Target, a bacterial SDR family oxidoreductase: FALVARKGMTAYAASKAAANAFTKSLGLELAEYGIRCNVVAPGSTDTPMLRAMLGDSSDAGLVAGSLGDYKPGIPLGRVAQPQHIADAVAFLLSDQAAHITMHTLVVDGGATLGV

Starting minibinder, 72 residues: MKETFVNILMVTRVPEELVEDIAERYKKAIAEGVGYSEDNVEVEIEVEIDDEGNAVFVPPGTRIREPKEKSQ

Folding the sequences together gives this model.
């Protein structure tokens, strides 16, 4: 079976799905007013929270991933910087994204293969 | 006590008067999605008001607590 409820299918995964669905519903509701509504879904990002989680360790394990632990790496070869996330947010708020709404933009260096 | 922090950013620009309603609806949607009461979901709200009085709504995170009324 490709899709099996797992013990690790957690509040995190369920909340992410709910946030995505809410954004699509809200975006449809607000579209008649010309209001766009999107999601930015960051991957591993170089933040104080990530550095606290890593302690003295480097982020090389996050980049390389682990087949044995079913942890994908980061194809672009480094964790995101906060500026990478901020740039995505600014783009989605800008007129350059005028025809983009109800979209989830994954910003993870390819770690999830775009999903 | 078990808490989960979710870093996912809904990005929109809405009139400031809609922010509280949207935040409450977002919180309710998260609670329904995880199957918990709204009392177990805390949505952090961060807004910047632009020159036109619109709020850029980007919730920086959501805290989800496991319900206390469950056995365990």
């Amino acid at each position: 079976f490709a899709l099996v409820a797992r013990k690790g299918m957690t509040a995190y995964a369920a909340s992410k799905a709910a946030a995505n669905a809410f954004t699509k519903s809200l975006g449809l509701e607000l579209a008649e007013y010309g209001i766009r509504c999107n999601v930015v879904a960051p991957g591993s990002t170089d933040t104080p929270m990530l550095r606290a989680m890593l302690g003295d360790s480097s982020d090389a394990g996050l980049v390389a991933g682990s087949l044995g632990d079913y942890k994908p790496g980061i194809p672009l070869g480094r964790v995101a910087q906060p500026q990478h996330i901020a740039d995505a947010v600014a783009f989605l708020l800008s007129d350059q994204a005028a025809h983009i709404t109800m979209h989830t933009l994954v910003v993870d260096g390819g770690a999830t293969l775009g999903v | 006590m078990k808490e989960t922090f979710v870093n996912i950013l809904m990005v929109t620009r809405v009139p400031e008067e809609l922010v509280e309603d949207i935040a409450e609806r977002y919180k309710k949607a998260i609670a329904e999605g995880v199957g918990y009461s709204e009392d177990n979901v805390e949505v952090e709200i961060e807004v910047e008001i632009d020159d036109e009085g619109n709020a850029v709504f980007v919730p920086p995170g959501t805290r989800i607590r496991e319900p206390k009324e469950k056995s365990q």

The site spans a target strand and the helices beside it. The binder's second strand pairs with that strand, forming backbone hydrogen bonds from L9 to target V40 and from V11 to target N38. The binder's helix lies across target S15, A18, A19, F22 and L26, and its first strand reaches target Y12 and M49. All structures and binding effects described here are computed, not measured.

## Variant 1: L9I/R25K/I30F

Binder L9 packs against target V40 and P42, R25 meets target F22 and forms a salt bridge with E29, and I30 covers target S15, A18 and A19. Judged against the starting design, the predicted hold is far looser. No reliable pose emerges, so the cause cannot be traced.

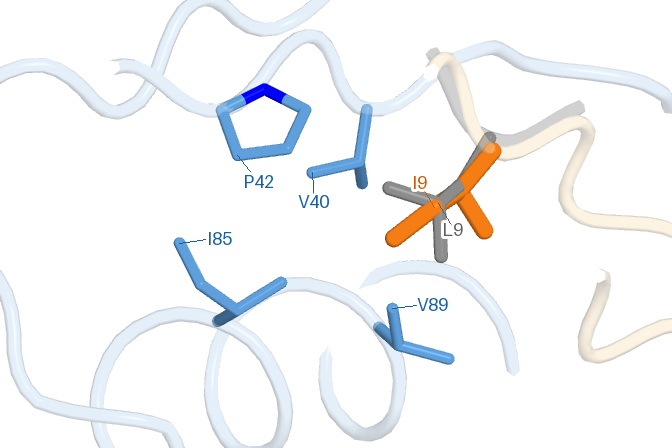
L9I near target V40, P42, I85 and V89, with the old side chain gray, the new one orange and target residues blue. Here and below, any dashes link polar atoms that lie close in one sampled model; the text counts only contacts that most of the models share.

## Variant 2: I30S

This mutation alone replaces the isoleucine over target S15, A18 and A19. The variant shows reduced predicted binding. Serine only grazes A18, and is probably too small and polar to cover this shallow patch.

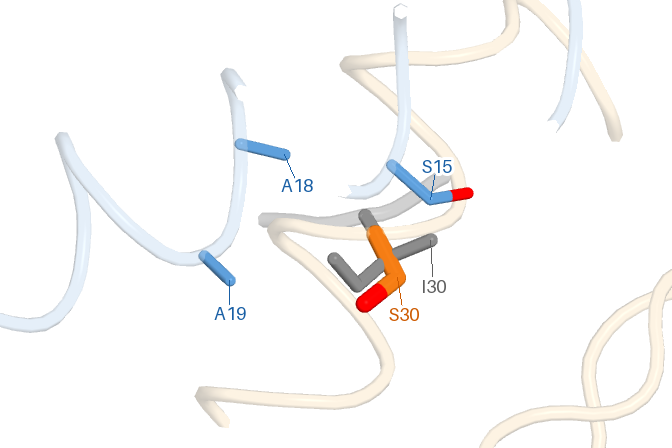
I30S near target S15, A18 and A19.

## Variant 3: F5M/R13H/P15T

Binder F5 rests on target M49, while R13 and P15 skim the loop at target I35. The predicted verdict is unfavorable. The pose shifts, M5 leaves M49, and binder T4 and V6 lose target Y12, suggesting a displaced first strand.

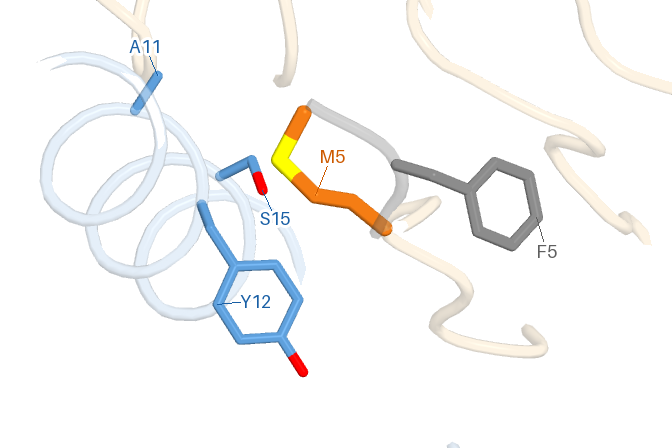
F5M near target A11, Y12 and S15, with the old binder laid onto the new pose.

## Variant 4: L9K/V56D

Binder L9 lies against target V40 and P42, and V56 against target L93. The modelled hold is far firmer, and both mutations are carried forward. K9 keeps the backbone bond and reaches target I85, D56 stays on L93, and binder V58 gains target V89. Lysine may offer nonpolar packing along its stem while its charge stays solvated, though the two mutations are not separated.

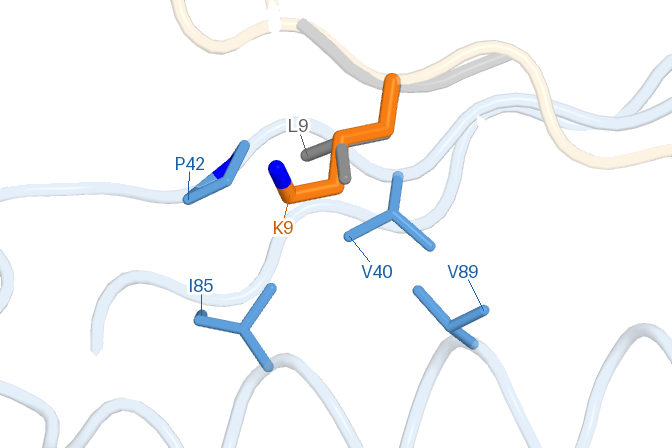
L9K near target V40, P42, I85 and V89.

## Variant 5: Y26W/A29P/I30M

Binder Y26 contacts target A19 and F22, A29 contacts F22, and I30 spans target S15, A18 and A19. Predicted binding falls sharply. W26 and P29 keep their partners, but M30 retains only S15. Lost coverage or proline strain in the helix could be responsible.

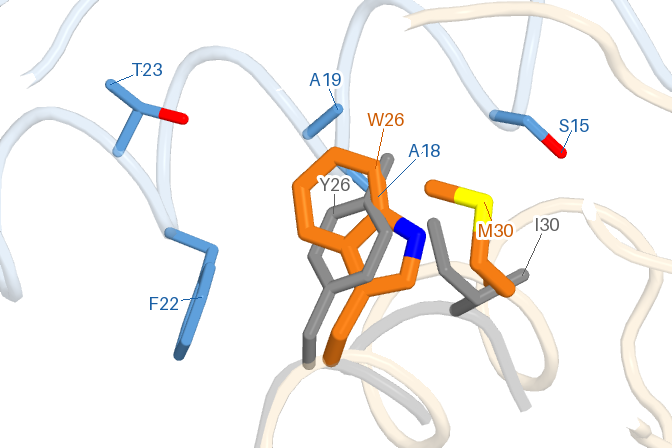
Y26W and I30M near target S15, A18, A19, F22 and T23.

## Variant 6: M1G/K2S/F5Y

Binder M1 and K2 make no lasting contact, and F5 sits on target M49. The computed verdict is favorable, and all three mutations are kept. G1 and S2 remain free and Y5 only brushes target Y12, so the contacts do not explain the gain.

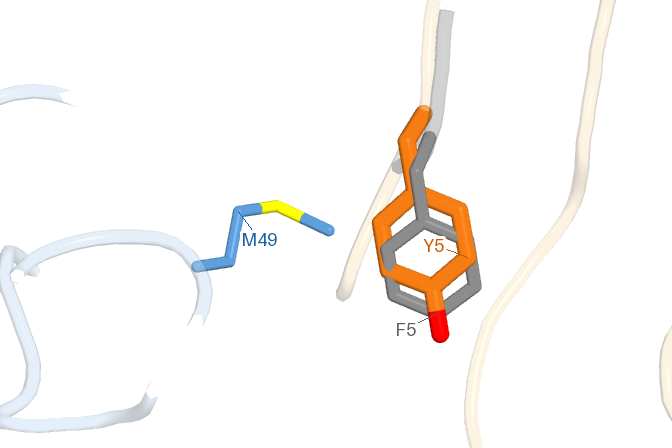
F5Y near target M49.

## Variant 7: N7P

Binder N7, in the loop before the pairing strand, packs against target P42. Judged against the best design so far, the predicted hold is neither firmer nor looser. Proline lightly touches target Y12, V40 and P42, suggesting that asparagine is dispensable here. The mutation is not adopted.

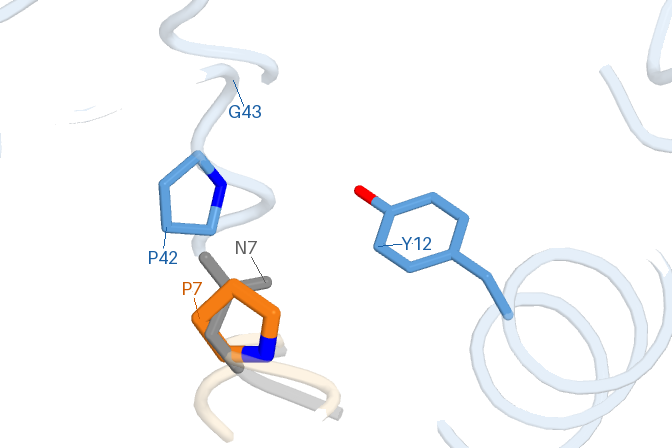
N7P near target Y12, P42 and G43.

## Variant 8: Y5R/M10I/I64L

Binder M10 packs against target F22 and L26, while Y5 and I64 graze target Y12 and S15, respectively. The variant shows greatly reduced predicted binding. R5 still grazes Y12, L64 loses contact, and I10 merely skims target C37, N38 and V39. Branched isoleucine may lack methionine's reach toward the helix, although the other mutations could contribute.

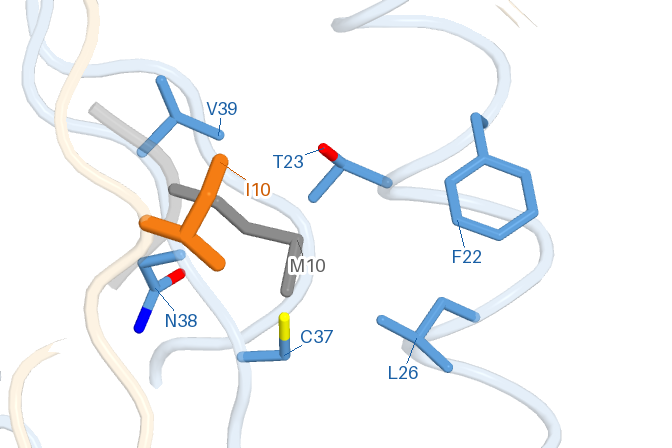
M10I near target F22, T23, L26, C37, N38 and V39.

## Variant 9: Y5V/V11M/I30T

Binder Y5 brushes target Y12, V11 fits against target V40, V89 and L93, and I30 covers target S15, A18 and A19. The predicted verdict is strongly unfavorable. M11 adds packing on target N38 and L92, but V5 loses contact and T30 hardly reaches the helix. The thin coverage recalls I30S and may explain part of the loss.

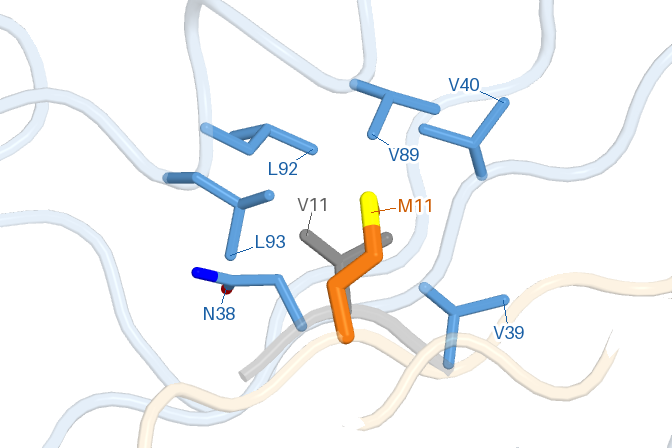
V11M near target N38, V39, V40, V89, L92 and L93.

## Variant 10: Y5F/K9L

Both positions revert to their starting residues, replacing Y5, which skims target Y12, and K9, which packs on target I85. The modelled hold is far looser. F5 still skims Y12, while L9 trades I85 for target P42. Together with variant 4, this points toward lysine at position 9, without isolating it.

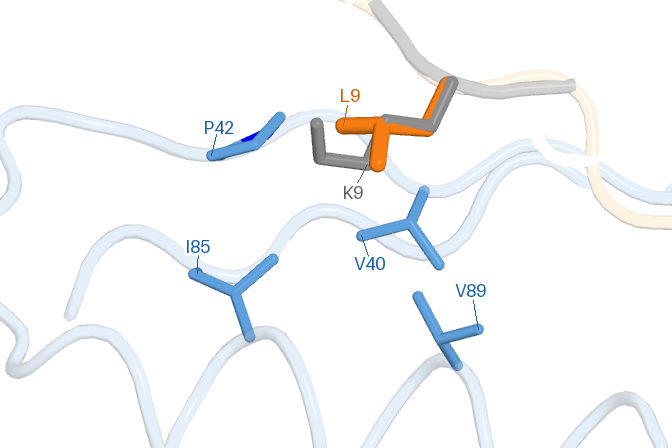
K9L near target V40, P42, I85 and V89.

## Variant 11: Y26F/I30L/V58I

Binder Y26 lies on target A19 and F22, I30 on target S15, A18 and A19, and V58 on target V89. The variant shows much weaker predicted binding. Each replacement keeps the same partners, so the contacts say little. Exact shape or the tyrosine hydroxyl may matter.

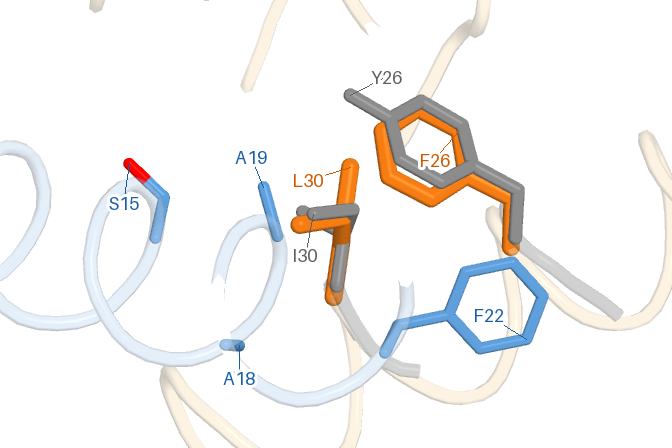
I30L and Y26F near target S15, A18, A19 and F22.

## Variant 12: I8V/K9E/M10F

Binder I8 touches target K16 and A41, K9 touches target I85, and M10 touches target F22 and L26. The computed verdict is strongly unfavorable. V8 exchanges A41 for V39, and E9 keeps the backbone bond but loses I85. F10 adds target T23 and C37, so broader contact does not ensure a better prediction. Charge reversal at position 9 is one possible cause.

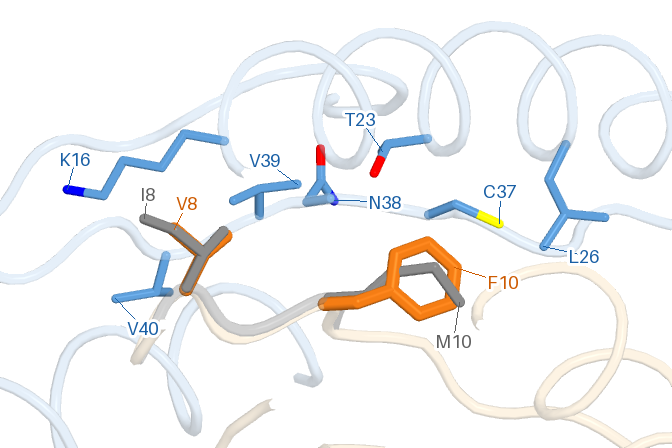
M10F and I8V near target K16, T23, L26, C37, N38, V39 and V40.

## Variant 13: V6A

Binder V6 packs against target Y12. The predicted hold is about as firm as that of the best design so far. Alanine still meets Y12, so a methyl group seems sufficient. V6 is retained.

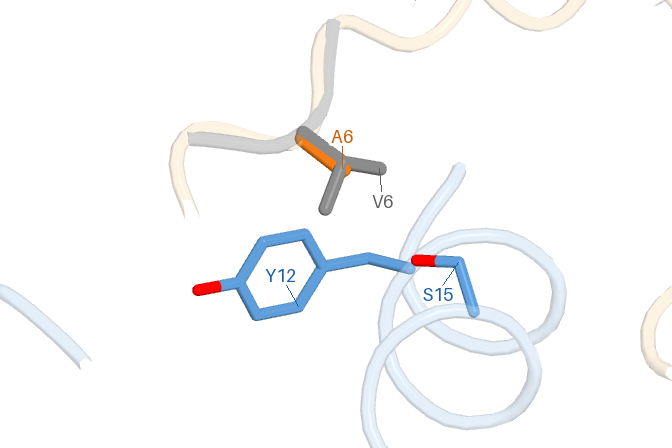
V6A near target Y12 and S15.

## Variant 14: R13I/Y26L

Binder R13 grazes target I35, R36 and L93, and Y26 rests on target A19 and F22. Predicted binding drops steeply, and no dependable pose is found. Losing the ring beside F22 is a plausible cause, but R13I cannot be excluded.

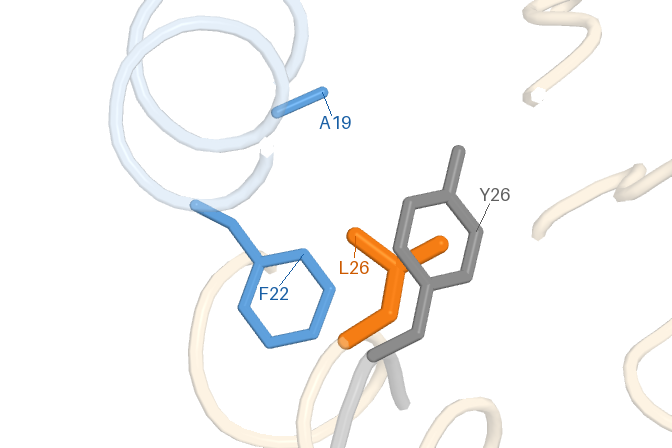
Y26L near target A19 and F22.

## Variant 15: R13K

Here the arginine skimming target I35, R36 and L93 changes alone. The predicted verdict is neutral. Lysine makes the same light contacts, suggesting that either long, basic side chain suits this edge. R13 stays.

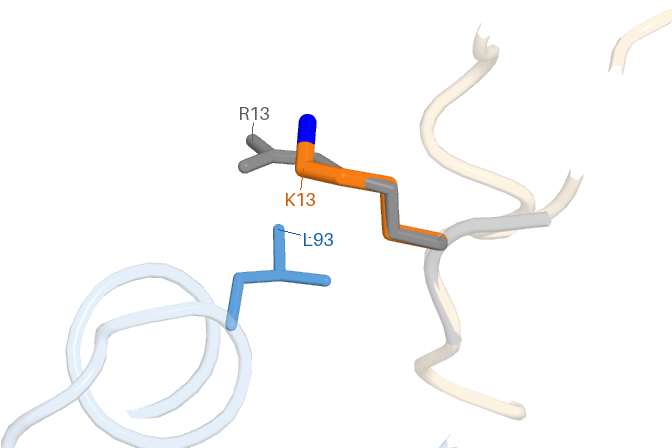
R13K near target L93.

## Variant 16: D21E/D56V

Binder D21 has no stable partner, and D56 lies against target L93. The modelled hold is looser. E21 remains free and V56 still meets L93, leaving the loss unexplained by contacts. The result hints that aspartate contributed in variant 4, though D21E may also matter.

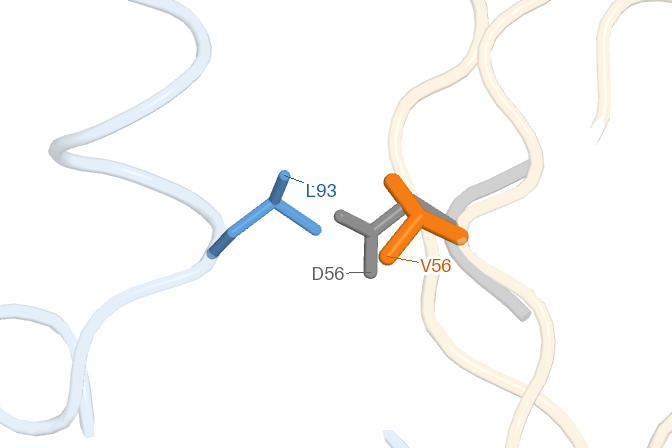
D56V near target L93.

## Variant 17: R25A/Y26V

Binder R25 and Y26 both pack against target F22, with R25 also pairing with target E29 and Y26 touching target A19. The variant shows far weaker predicted binding and no trustworthy pose. Shortening both side chains probably uncovers F22, and alanine cannot form the salt bridge.

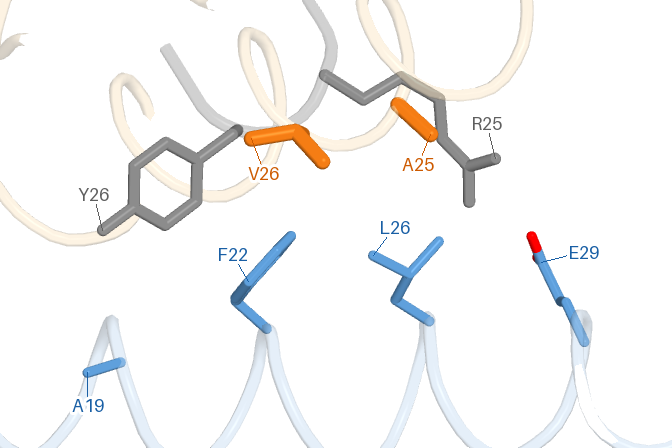
Y26V and R25A near target A19, F22, L26 and E29.

## Variant 18: Y5P

Binder Y5 makes only glancing contact with target Y12. The computed verdict is unfavorable. Proline also grazes Y12, but binder V6 loses that residue and N7 loses target P42. Proline's constrained backbone may pull its neighbors out of place.

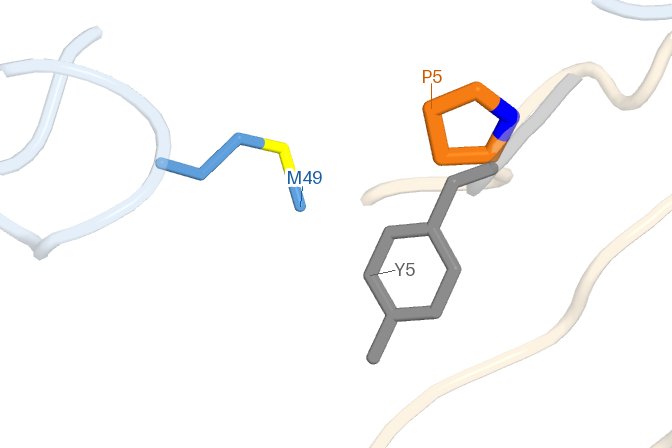
Y5P near target M49.

## Variant 19: P59I

Binder P59, in the fifth strand, has no lasting contact with the target. Judged against the best design so far, the predicted hold is firmer, and the mutation is kept. I59 makes no steady contact either. Binder I22 gains target F22 while some packing elsewhere is lost, so the benefit is probably indirect, perhaps through a more regular strand.

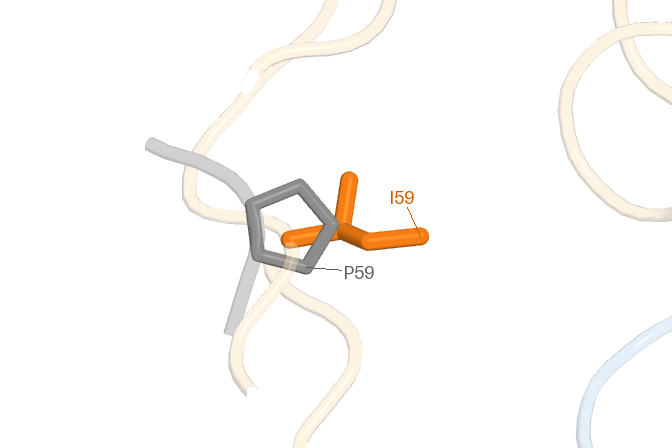
P59I, with no target residue close enough to be drawn.

## The final design

The best design overall is variant 19, which carries M1G/K2S/F5Y/L9K/V56D/P59I: GSETYVNIKMVTRVPEELVEDIAERYKKAIAEGVGYSEDNVEVEIEVEIDDEGNADFVIPGTRIREPKEKSQ

It is predicted to bind far better than the starting design, and its interface is modelled with confidence. In this model, binder Y5 rests on target M49, and K9 contacts both target P42 and I85.

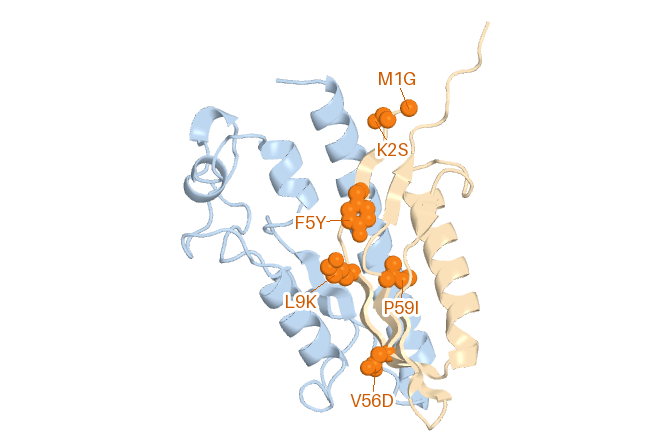
The final complex, with the target pale blue, the binder pale orange and side chains that differ from the start as orange spheres.

## What the target wants

The predictions favor a binder strand paired with the target's, with backbone bonds from K9 to target V40 and from V11 to target N38, plus a hydrogen bond from T12 to the backbone of target R36. Along it, they favor lysine at position 9 reaching target I85, flexible methionine at 10 against target F22, and compact valine at 11 against target V89 and L93. Aspartate at 56 accompanies the better predictions, although its neighbor, target L93, is nonpolar.

On the binder's helix, the favored arrangement surrounds target F22 with I22, R25, Y26 and A29, pairs R25 with target E29, and places I30 over target S15, A18 and A19. Most of these preferences rest on combined mutations, and the need for a sizable nonpolar residue at 30 has the most direct support.

At the margins, the predictions tolerate alanine at binder position 6, proline at 7 and lysine at 13, and prefer isoleucine to proline at 59. They argue against proline at 5 and small polar residues at 30. Even conservative changes to Y26 or I30 deserve caution, since every variant altering either is predicted to bind less well.